The target is Immunity protein 35 domain-containing protein.

Target sequence, possibly a single domain of the protein: MARRRRDPETLISIESARQIAEQFLDAEVRGRFSYPIVIVDYAVKDLNDVYVFPYNGKAYVEADDWHQAMAGNSPVVVDKRTGEARFSA

Starting minibinder sequence: MKIKLIAPEDIKGDKYVLFKLDEEDELTIIIYPSEEEAEKAKAEAEEEEGEEEEEENRKWHIMAFNVNEGGSEELAMKQLLEVILKKLNQ

Predicted starting complex, target first:
Amino acid sequence: MARRRRDPETLISIESARQIAEQFLDAEVRGRFSYPIVIVDYAVKDLNDVYVFPYNGKAYVEADDWHQAMAGNSPVVVDKRTGEARFSA
Amino acid sequence: MKIKLIAPEDIKGDKYVLFKLDEEDELTIIIYPSEEEAEKAKAEAEEEEGEEEEEENRKWHIMAFNVNEGGSEELAMKQLLEVILKKLNQ
Repeated sequence: MARRRRDPETLISIESARQIAEQFLDAEVRGRFSYPIVIVDYAVKDLNDVYVFPYNGKAYVEADDWHQAMAGNSPVVVDKRTGEARFSA
Repeated sequence: MKIKLIAPEDIKGDKYVLFKLDEEDELTIIIYPSEEEAEKAKAEAEEEEGEEEEEENRKWHIMAFNVNEGGSEELAMKQLLEVILKKLNQ
């Protein structure tokens, strides 16, 4: 059986991780809101073992429309090796 | 600035926040367990006060407050305050 583990140097790219986070938001978040939810790209963090993708209402992020603002929501975290997505603690 | 916070004992899950900065620069923040309760409270407050606020940032506002299961309530409250203050300083 072919080996499936990743080399440290073949970590998931931030672009691939972002797509994983988008799918996570589709599954876990977007169904609860009537307005679009987007990743806050300027607040994305690239840590040692994970990427951190904060998210909020599109109109809030792009135009300061506070009616689409949310607070308290945990960012999406994507593991650089496995691609596992979860909410941050 | 003085901050008046009224919150349920359990703030996790899908909550809604009603807030206002008054003319004396006191910030009232009230966390409701549902959108329906927050909207009702907002309507009642607006009706009882009877006046239209001149500045947008001094009107009553509602926003979502969503603390995921397993999330830090302390960090969530800090983020809530940051968002509210950003709105009020516009």

Every structure and outcome described here comes from computational prediction, and none has been measured.

What happens when G to P at position 71 stiffens a binder loop? The variant ranks worse than the starting design, which remains the running best. The glycine only grazes the target's S74 and A89, and with proline the binder cannot be placed reliably. Proline may forbid a backbone shape that this loop needs, although there are no dependable new contacts to check that against.

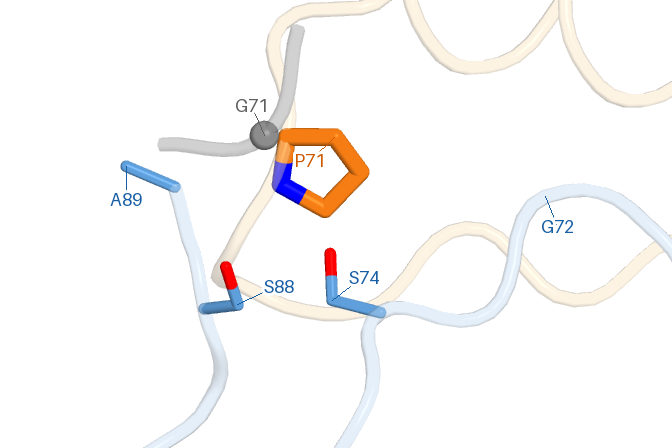
G to P at position 71, with the old residue in gray, the new one in orange, and target residues G72, S74, S88 and A89 in blue. Throughout, dashed lines are the polar contacts of just the one model drawn; the discussion ignores those that don't recur across predictions.

How does the binder fare with N to Y at position 68, in a loop, plus Q to H at position 79 and K to Y at position 87, both in its second helix? It outperforms the start in silico, and all three substitutions carry forward. Binder N68 hydrogen-bonds to the target's S74 and lies against F87. Tyrosine gives up the S74 bonds, keeps F87 and reaches the target's R32, whose long side chain and flat charged end suit an aromatic neighbor.

The other two positions keep their partners: H79 still touches target A71 and bonds to the backbone of G72, and Y87 still rests on target W66. Binder N66 also gains contact with target M70. Position 68 changes most visibly, but this round cannot divide the credit.

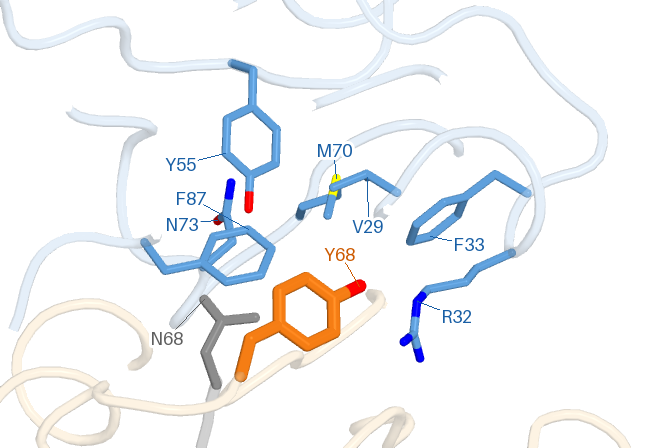
N to Y at position 68, with target residues including R32, F33, Y55 and F87.

What about Y to Q at position 68 on its own? The calculation disfavors it, so tyrosine stays. Glutamine keeps target F87 and hydrogen-bonds to the target's Y55 and the backbone of S74, but it loses R32, and binder N66 parts from target M70. The added hydrogen bonds apparently do not repay the lost packing.

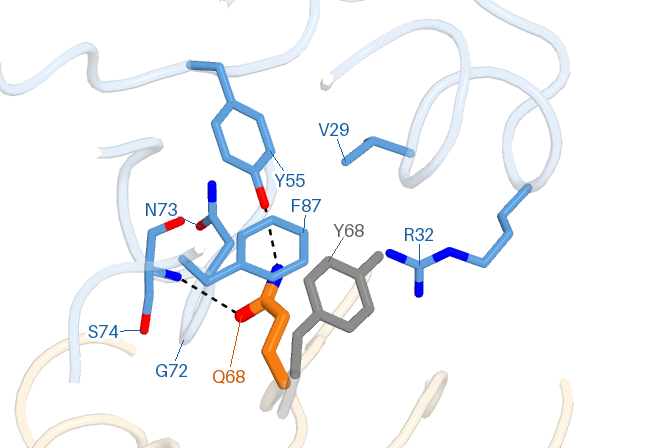
Y to Q at position 68, near target R32, Y55, S74 and F87.

Suppose A to K at position 64, in the fourth strand, comes with E to W at position 69, in a loop, and L to M at position 75, in the second helix: what follows? The design falls far behind the running best in the prediction and is dropped. Binder A64 sits against target M70 and makes backbone hydrogen bonds with A69 and A71. Lysine keeps only the A71 bond and leans on target F33 instead, while binder N66 also loses M70.

Binder W69 merely brushes target F87 and S88, and M75 lacks the leucine's faint contact with target A89. A long, charged side chain beside nonpolar target residues is a plausible culprit, but the substitutions are not tested separately.

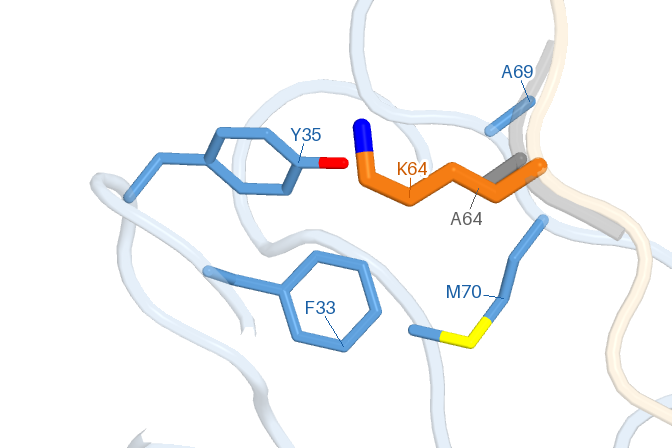
A to K at position 64, with target F33, Y35, A69 and M70.

What does A to L at position 76 do in the second helix? It is predicted to diminish binding greatly, and alanine is retained. That alanine lies against the target's G72, whereas the leucine variant has no trustworthy placement. Glycine has no side chain, so a helix can approach it closely, probably leaving room for a methyl group and little more.

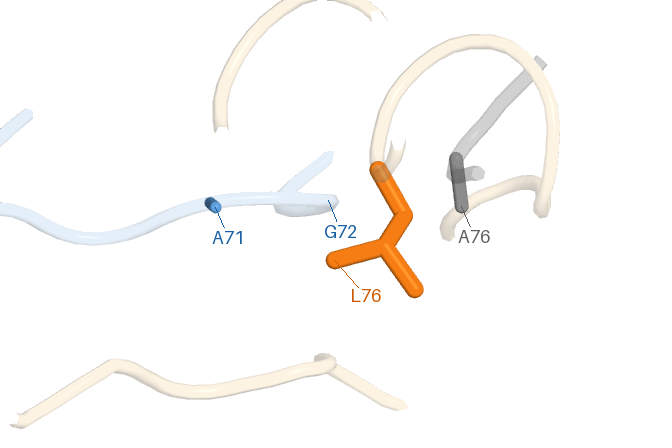
A to L at position 76, beside target A71 and G72.

And how does a polar choice, A to N at position 76, compare? It too ranks far worse than the running best and is discarded. Again the alanine's contact with target G72 gives way to an uncertain complex. Since a polar and a nonpolar replacement fare alike, their extra size is the likelier explanation.

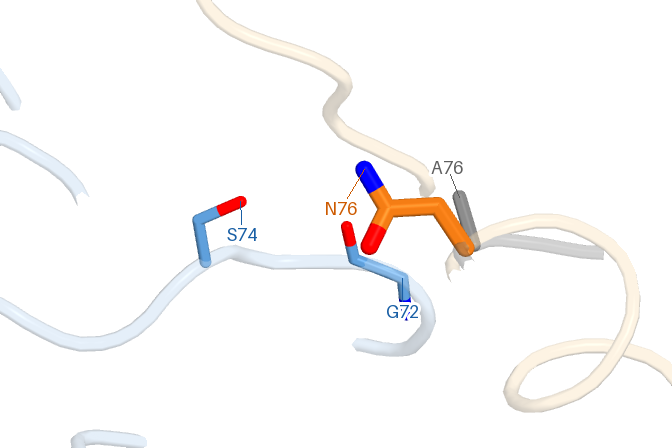
A to N at position 76, beside target G72 and S74.

Where does E to T at position 69, back in the loop, leave the design? It underperforms in silico, so glutamate remains. The glutamate only skims target F87, and threonine finds no lasting partner. Elsewhere, binder H61 gains target W66 while binder N66 loses target M70. These small shifts do not clearly explain the result.

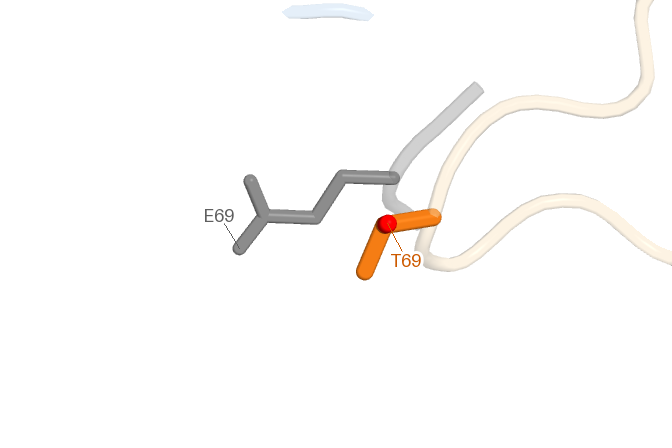
E to T at position 69, with no target residue near enough to be drawn.

What comes of altering strand, loop and helix together, with A to L at position 64, G to N at position 71 and A to N at position 76? The combination is strongly disfavored by the calculation, and the running best stands. Beforehand, binder A64 pairs with the target backbone, G71 grazes target S74 and S88, and A76 meets target G72. Afterward, no reliable arrangement emerges. Asparagine at 76 does comparable harm alone, so this round says little about the other two substitutions.

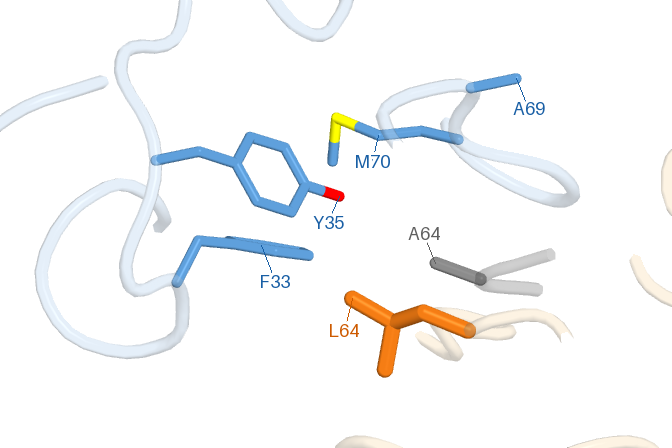
A to L at position 64, among target F33, Y35, A69 and M70.

How does G to S at position 71 play out in the loop? It comes out far ahead in the prediction and becomes the running best. Where glycine only brushes the target's S74 and S88, serine makes a hydrogen bond to S74, although binder M63 loses its contact with target A71. A small hydroxyl-bearing side chain seems to turn mere proximity into a specific interaction, without the backbone restriction that proline imposes here.

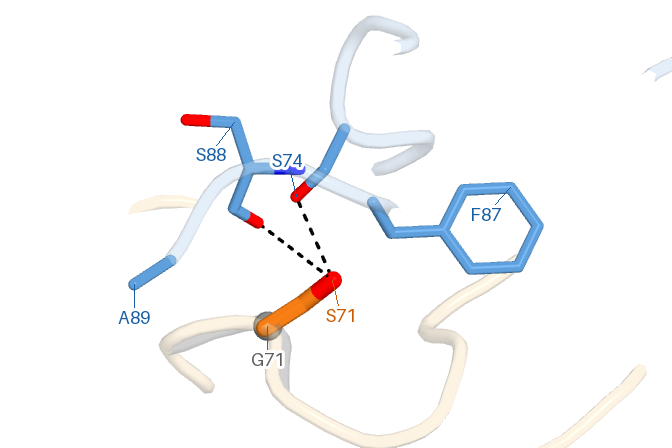
G to S at position 71, with target S74, F87, S88 and A89.

What is the effect of D to S at position 14, in the second strand, alongside L to Y at position 80 and K to G at position 86, in the second helix? The variant ranks far worse, and none of these is kept. In the running best, binder D14 forms a salt bridge with target R32, L80 covers target A71, and K86 lies along target W66. The variant cannot be docked with confidence. Losing the charge pair, crowding a close contact and loosening the helix with glycine could each contribute, and this round cannot separate them.

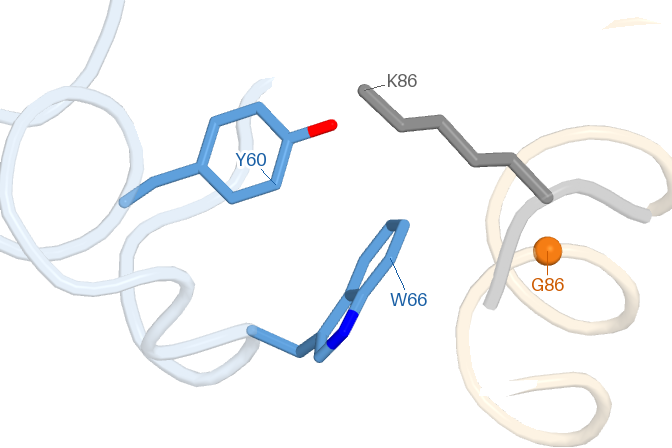
K to G at position 86, near target Y60 and W66.

What should we expect from N to P at position 66, in the fourth strand? This substitution is predicted to boost binding, and it joins the running best. Asparagine touches target M70, and its backbone hydrogen-bonds to the target's A71 and N73. Proline, which has no backbone amide hydrogen to donate, makes neither bond, but its ring nestles against the target's F33, M70 and N73. The fit against this largely nonpolar patch, perhaps helped by a stiffer backbone, appears to outweigh the lost bonds.

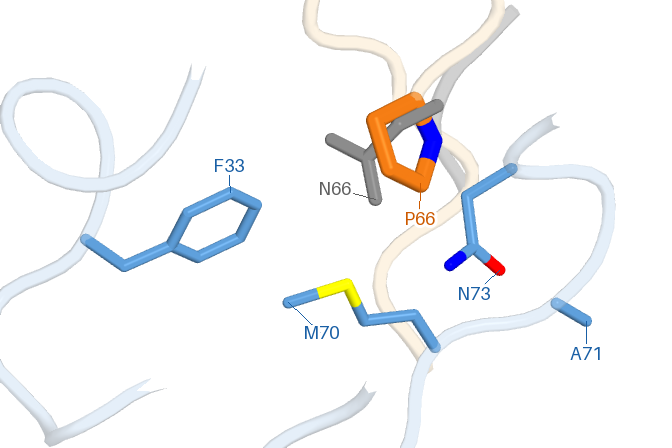
N to P at position 66, with target F33, M70, A71 and N73.

How does a larger ring, Y to W at position 16, do in the second strand? It comes out behind in the prediction, leaving tyrosine in place. Tyrosine has only glancing contact with target F33, and tryptophan adds an equally faint one with Y35. Binder M63 regains target A71, while binder K86 loses target W66. The added bulk seems to buy no firm packing, though the cause of the decline is unclear.

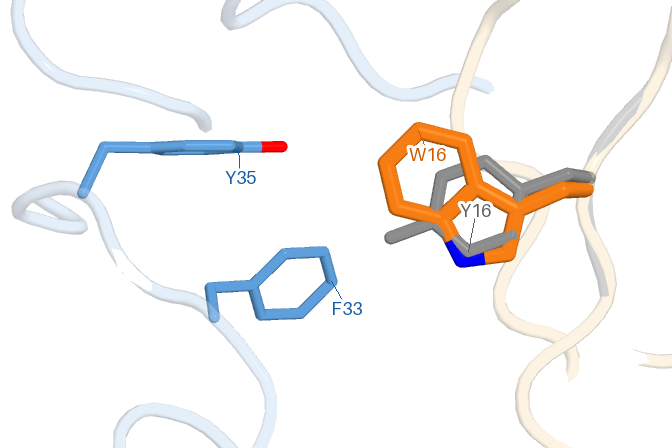
Y to W at position 16, near target F33 and Y35.

What if two strand substitutions, Y to F at position 16 and A to L at position 64, accompany K to Q at position 86 in the second helix? Together they underperform in silico by a wide margin and are set aside. Binder F16 loses the light touch on target F33, and Q86 loses target W66. Leucine at 64 keeps the alanine's contacts with target F33 and M70 and its backbone bond to A71.

Elsewhere, binder P66 separates from target F33 and binder Q90 loses a hydrogen bond to target W66, while the binder's F19 and M63 gain target W66 and A71, respectively. Leucine may displace the nearby proline, but no single substitution can be blamed.

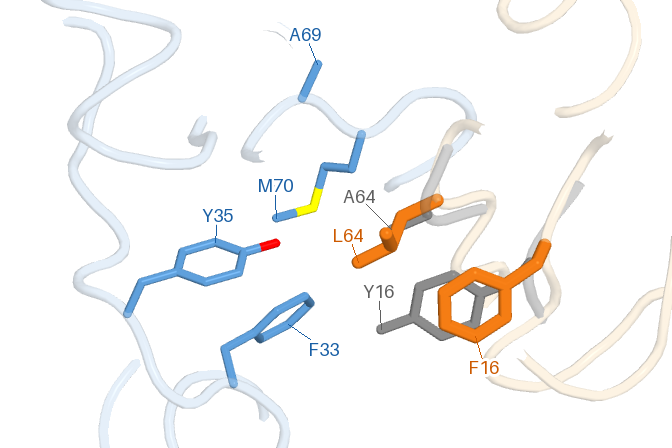
A to L at position 64 and Y to F at position 16, with target F33, Y35, A69 and M70.

Which way does P to T at position 66 move the design? It ranks far worse, so proline stays. Threonine, ordinarily comfortable in a strand, restores the backbone hydrogen bonds to target A71 and N73 but gives up the packing against F33, M70 and N73. Binder H79 also stops pressing on target G72. Both asparagine and threonine make those backbone bonds and both trail proline, which strengthens the inference that packing matters more here.

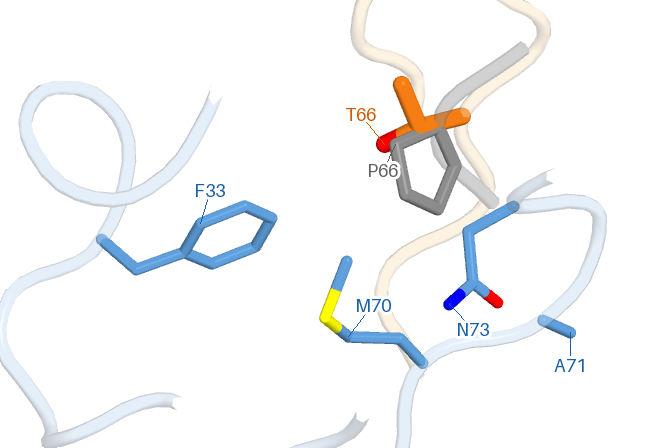
P to T at position 66, with target F33, M70, A71 and N73.

What about the neighboring strand residue, with F to G at position 65? The calculation heavily disfavors the change, and phenylalanine is kept. Its ring covers the target's A71 and G72, whereas glycine hardly reaches A71. The effects spread: binder P66 loses target F33 and M70, and binder D14 no longer lies against target R32.

New contacts do appear, from binder M63 to target A71, from binder V67 to target F33, and between the backbones of binder A64 and target A69. The ring probably both fills space over small target residues and holds the strand in position.

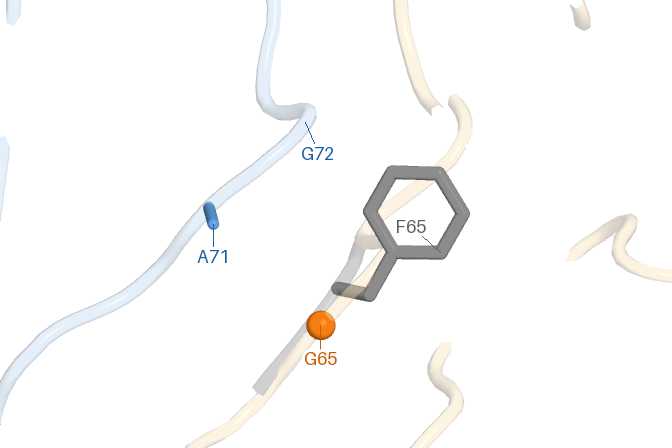
F to G at position 65, beside target A71 and G72.

How does the loop respond to Y to R at position 68? Binding is predicted to diminish, and the running best is unchanged. Arginine retains target F87 but loses R32, plausibly because two positive charges make poor neighbors. Binder P66 also slips off target F33, and the binder's A76 and H79 lose their packing against target G72.

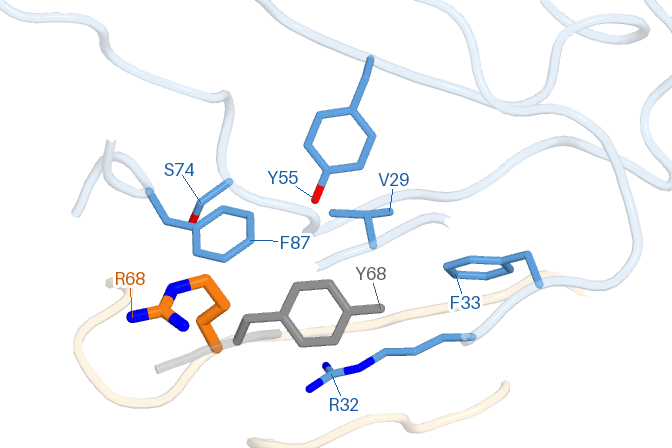
Y to R at position 68, with target residues including R32, F33, S74 and F87.

And what of a small, uncharged residue there, Y to T at position 68? It ranks worse and is not adopted. Threonine keeps target F87 but misses R32, and binder S71 loses its hydrogen bond to target S74. Glutamine, arginine and threonine all hold F87, lose R32 and fall behind, which suggests that tyrosine's advantage lies in spanning both target residues.

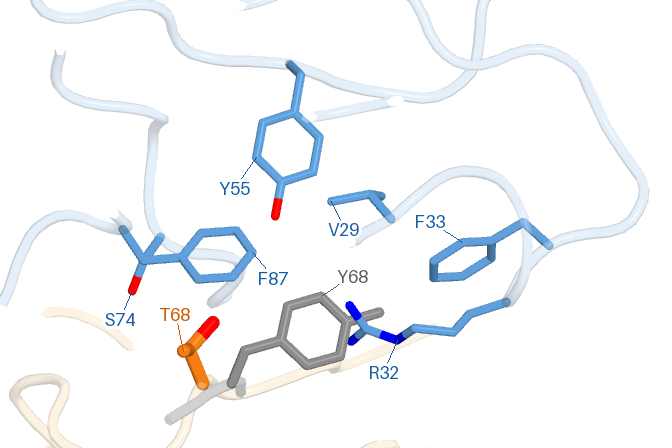
Y to T at position 68, with target residues including R32, Y55, S74 and F87.

The best design overall ranks far better than the start and has a confidently predicted interface. It carries N to P at position 66, N to Y at position 68, G to S at position 71, Q to H at position 79 and K to Y at position 87.

Final sequence: MKIKLIAPEDIKGDKYVLFKLDEEDELTIIIYPSEEEAEKAKAEAEEEEGEEEEEENRKWHIMAFPVYEGSSEELAMKHLLEVILKYLNQ

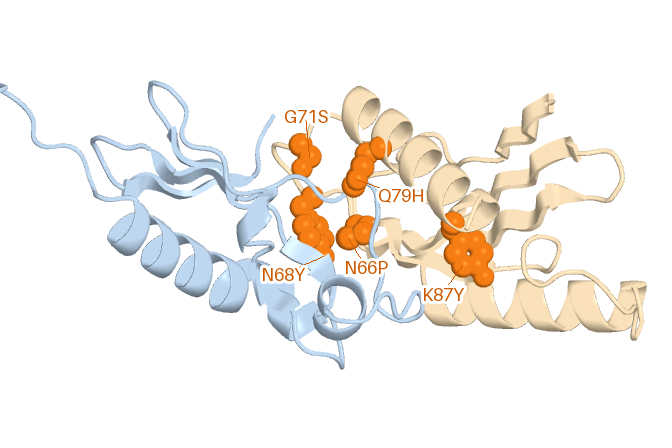
The whole final complex, with the target in pale blue, the binder in pale orange and the side chains that differ from the start as orange spheres.

What, then, does this target want from a binder? Along the binder's fourth strand, the predictions favor a close, mostly nonpolar fit: a small alanine at 64 whose backbone pairs with target A71, an aromatic ring at 65 over target A71 and G72, and proline at 66 against target F33, M70 and N73. In the following loop, they favor tyrosine at 68 to span target R32 and F87, and serine at 71 to hydrogen-bond with target S74.

In the second helix, they favor keeping position 76 small opposite target G72. The modelled interface also uses binder H79 and L80 against target A71, binder V83, K86, Y87 and Q90 around target W66, and an acidic binder D14 paired with target R32, although no round isolates these side chains.

The predictions disfavor larger residues at 76, glycine at 65, proline at 71, tryptophan at 16, threonine at 69 and the nonaromatic replacements tried at 68. Bulk at 64 is suspect too, though it appears only in combinations. At 66 and 68, they also disfavor trading ring packing for extra hydrogen bonds.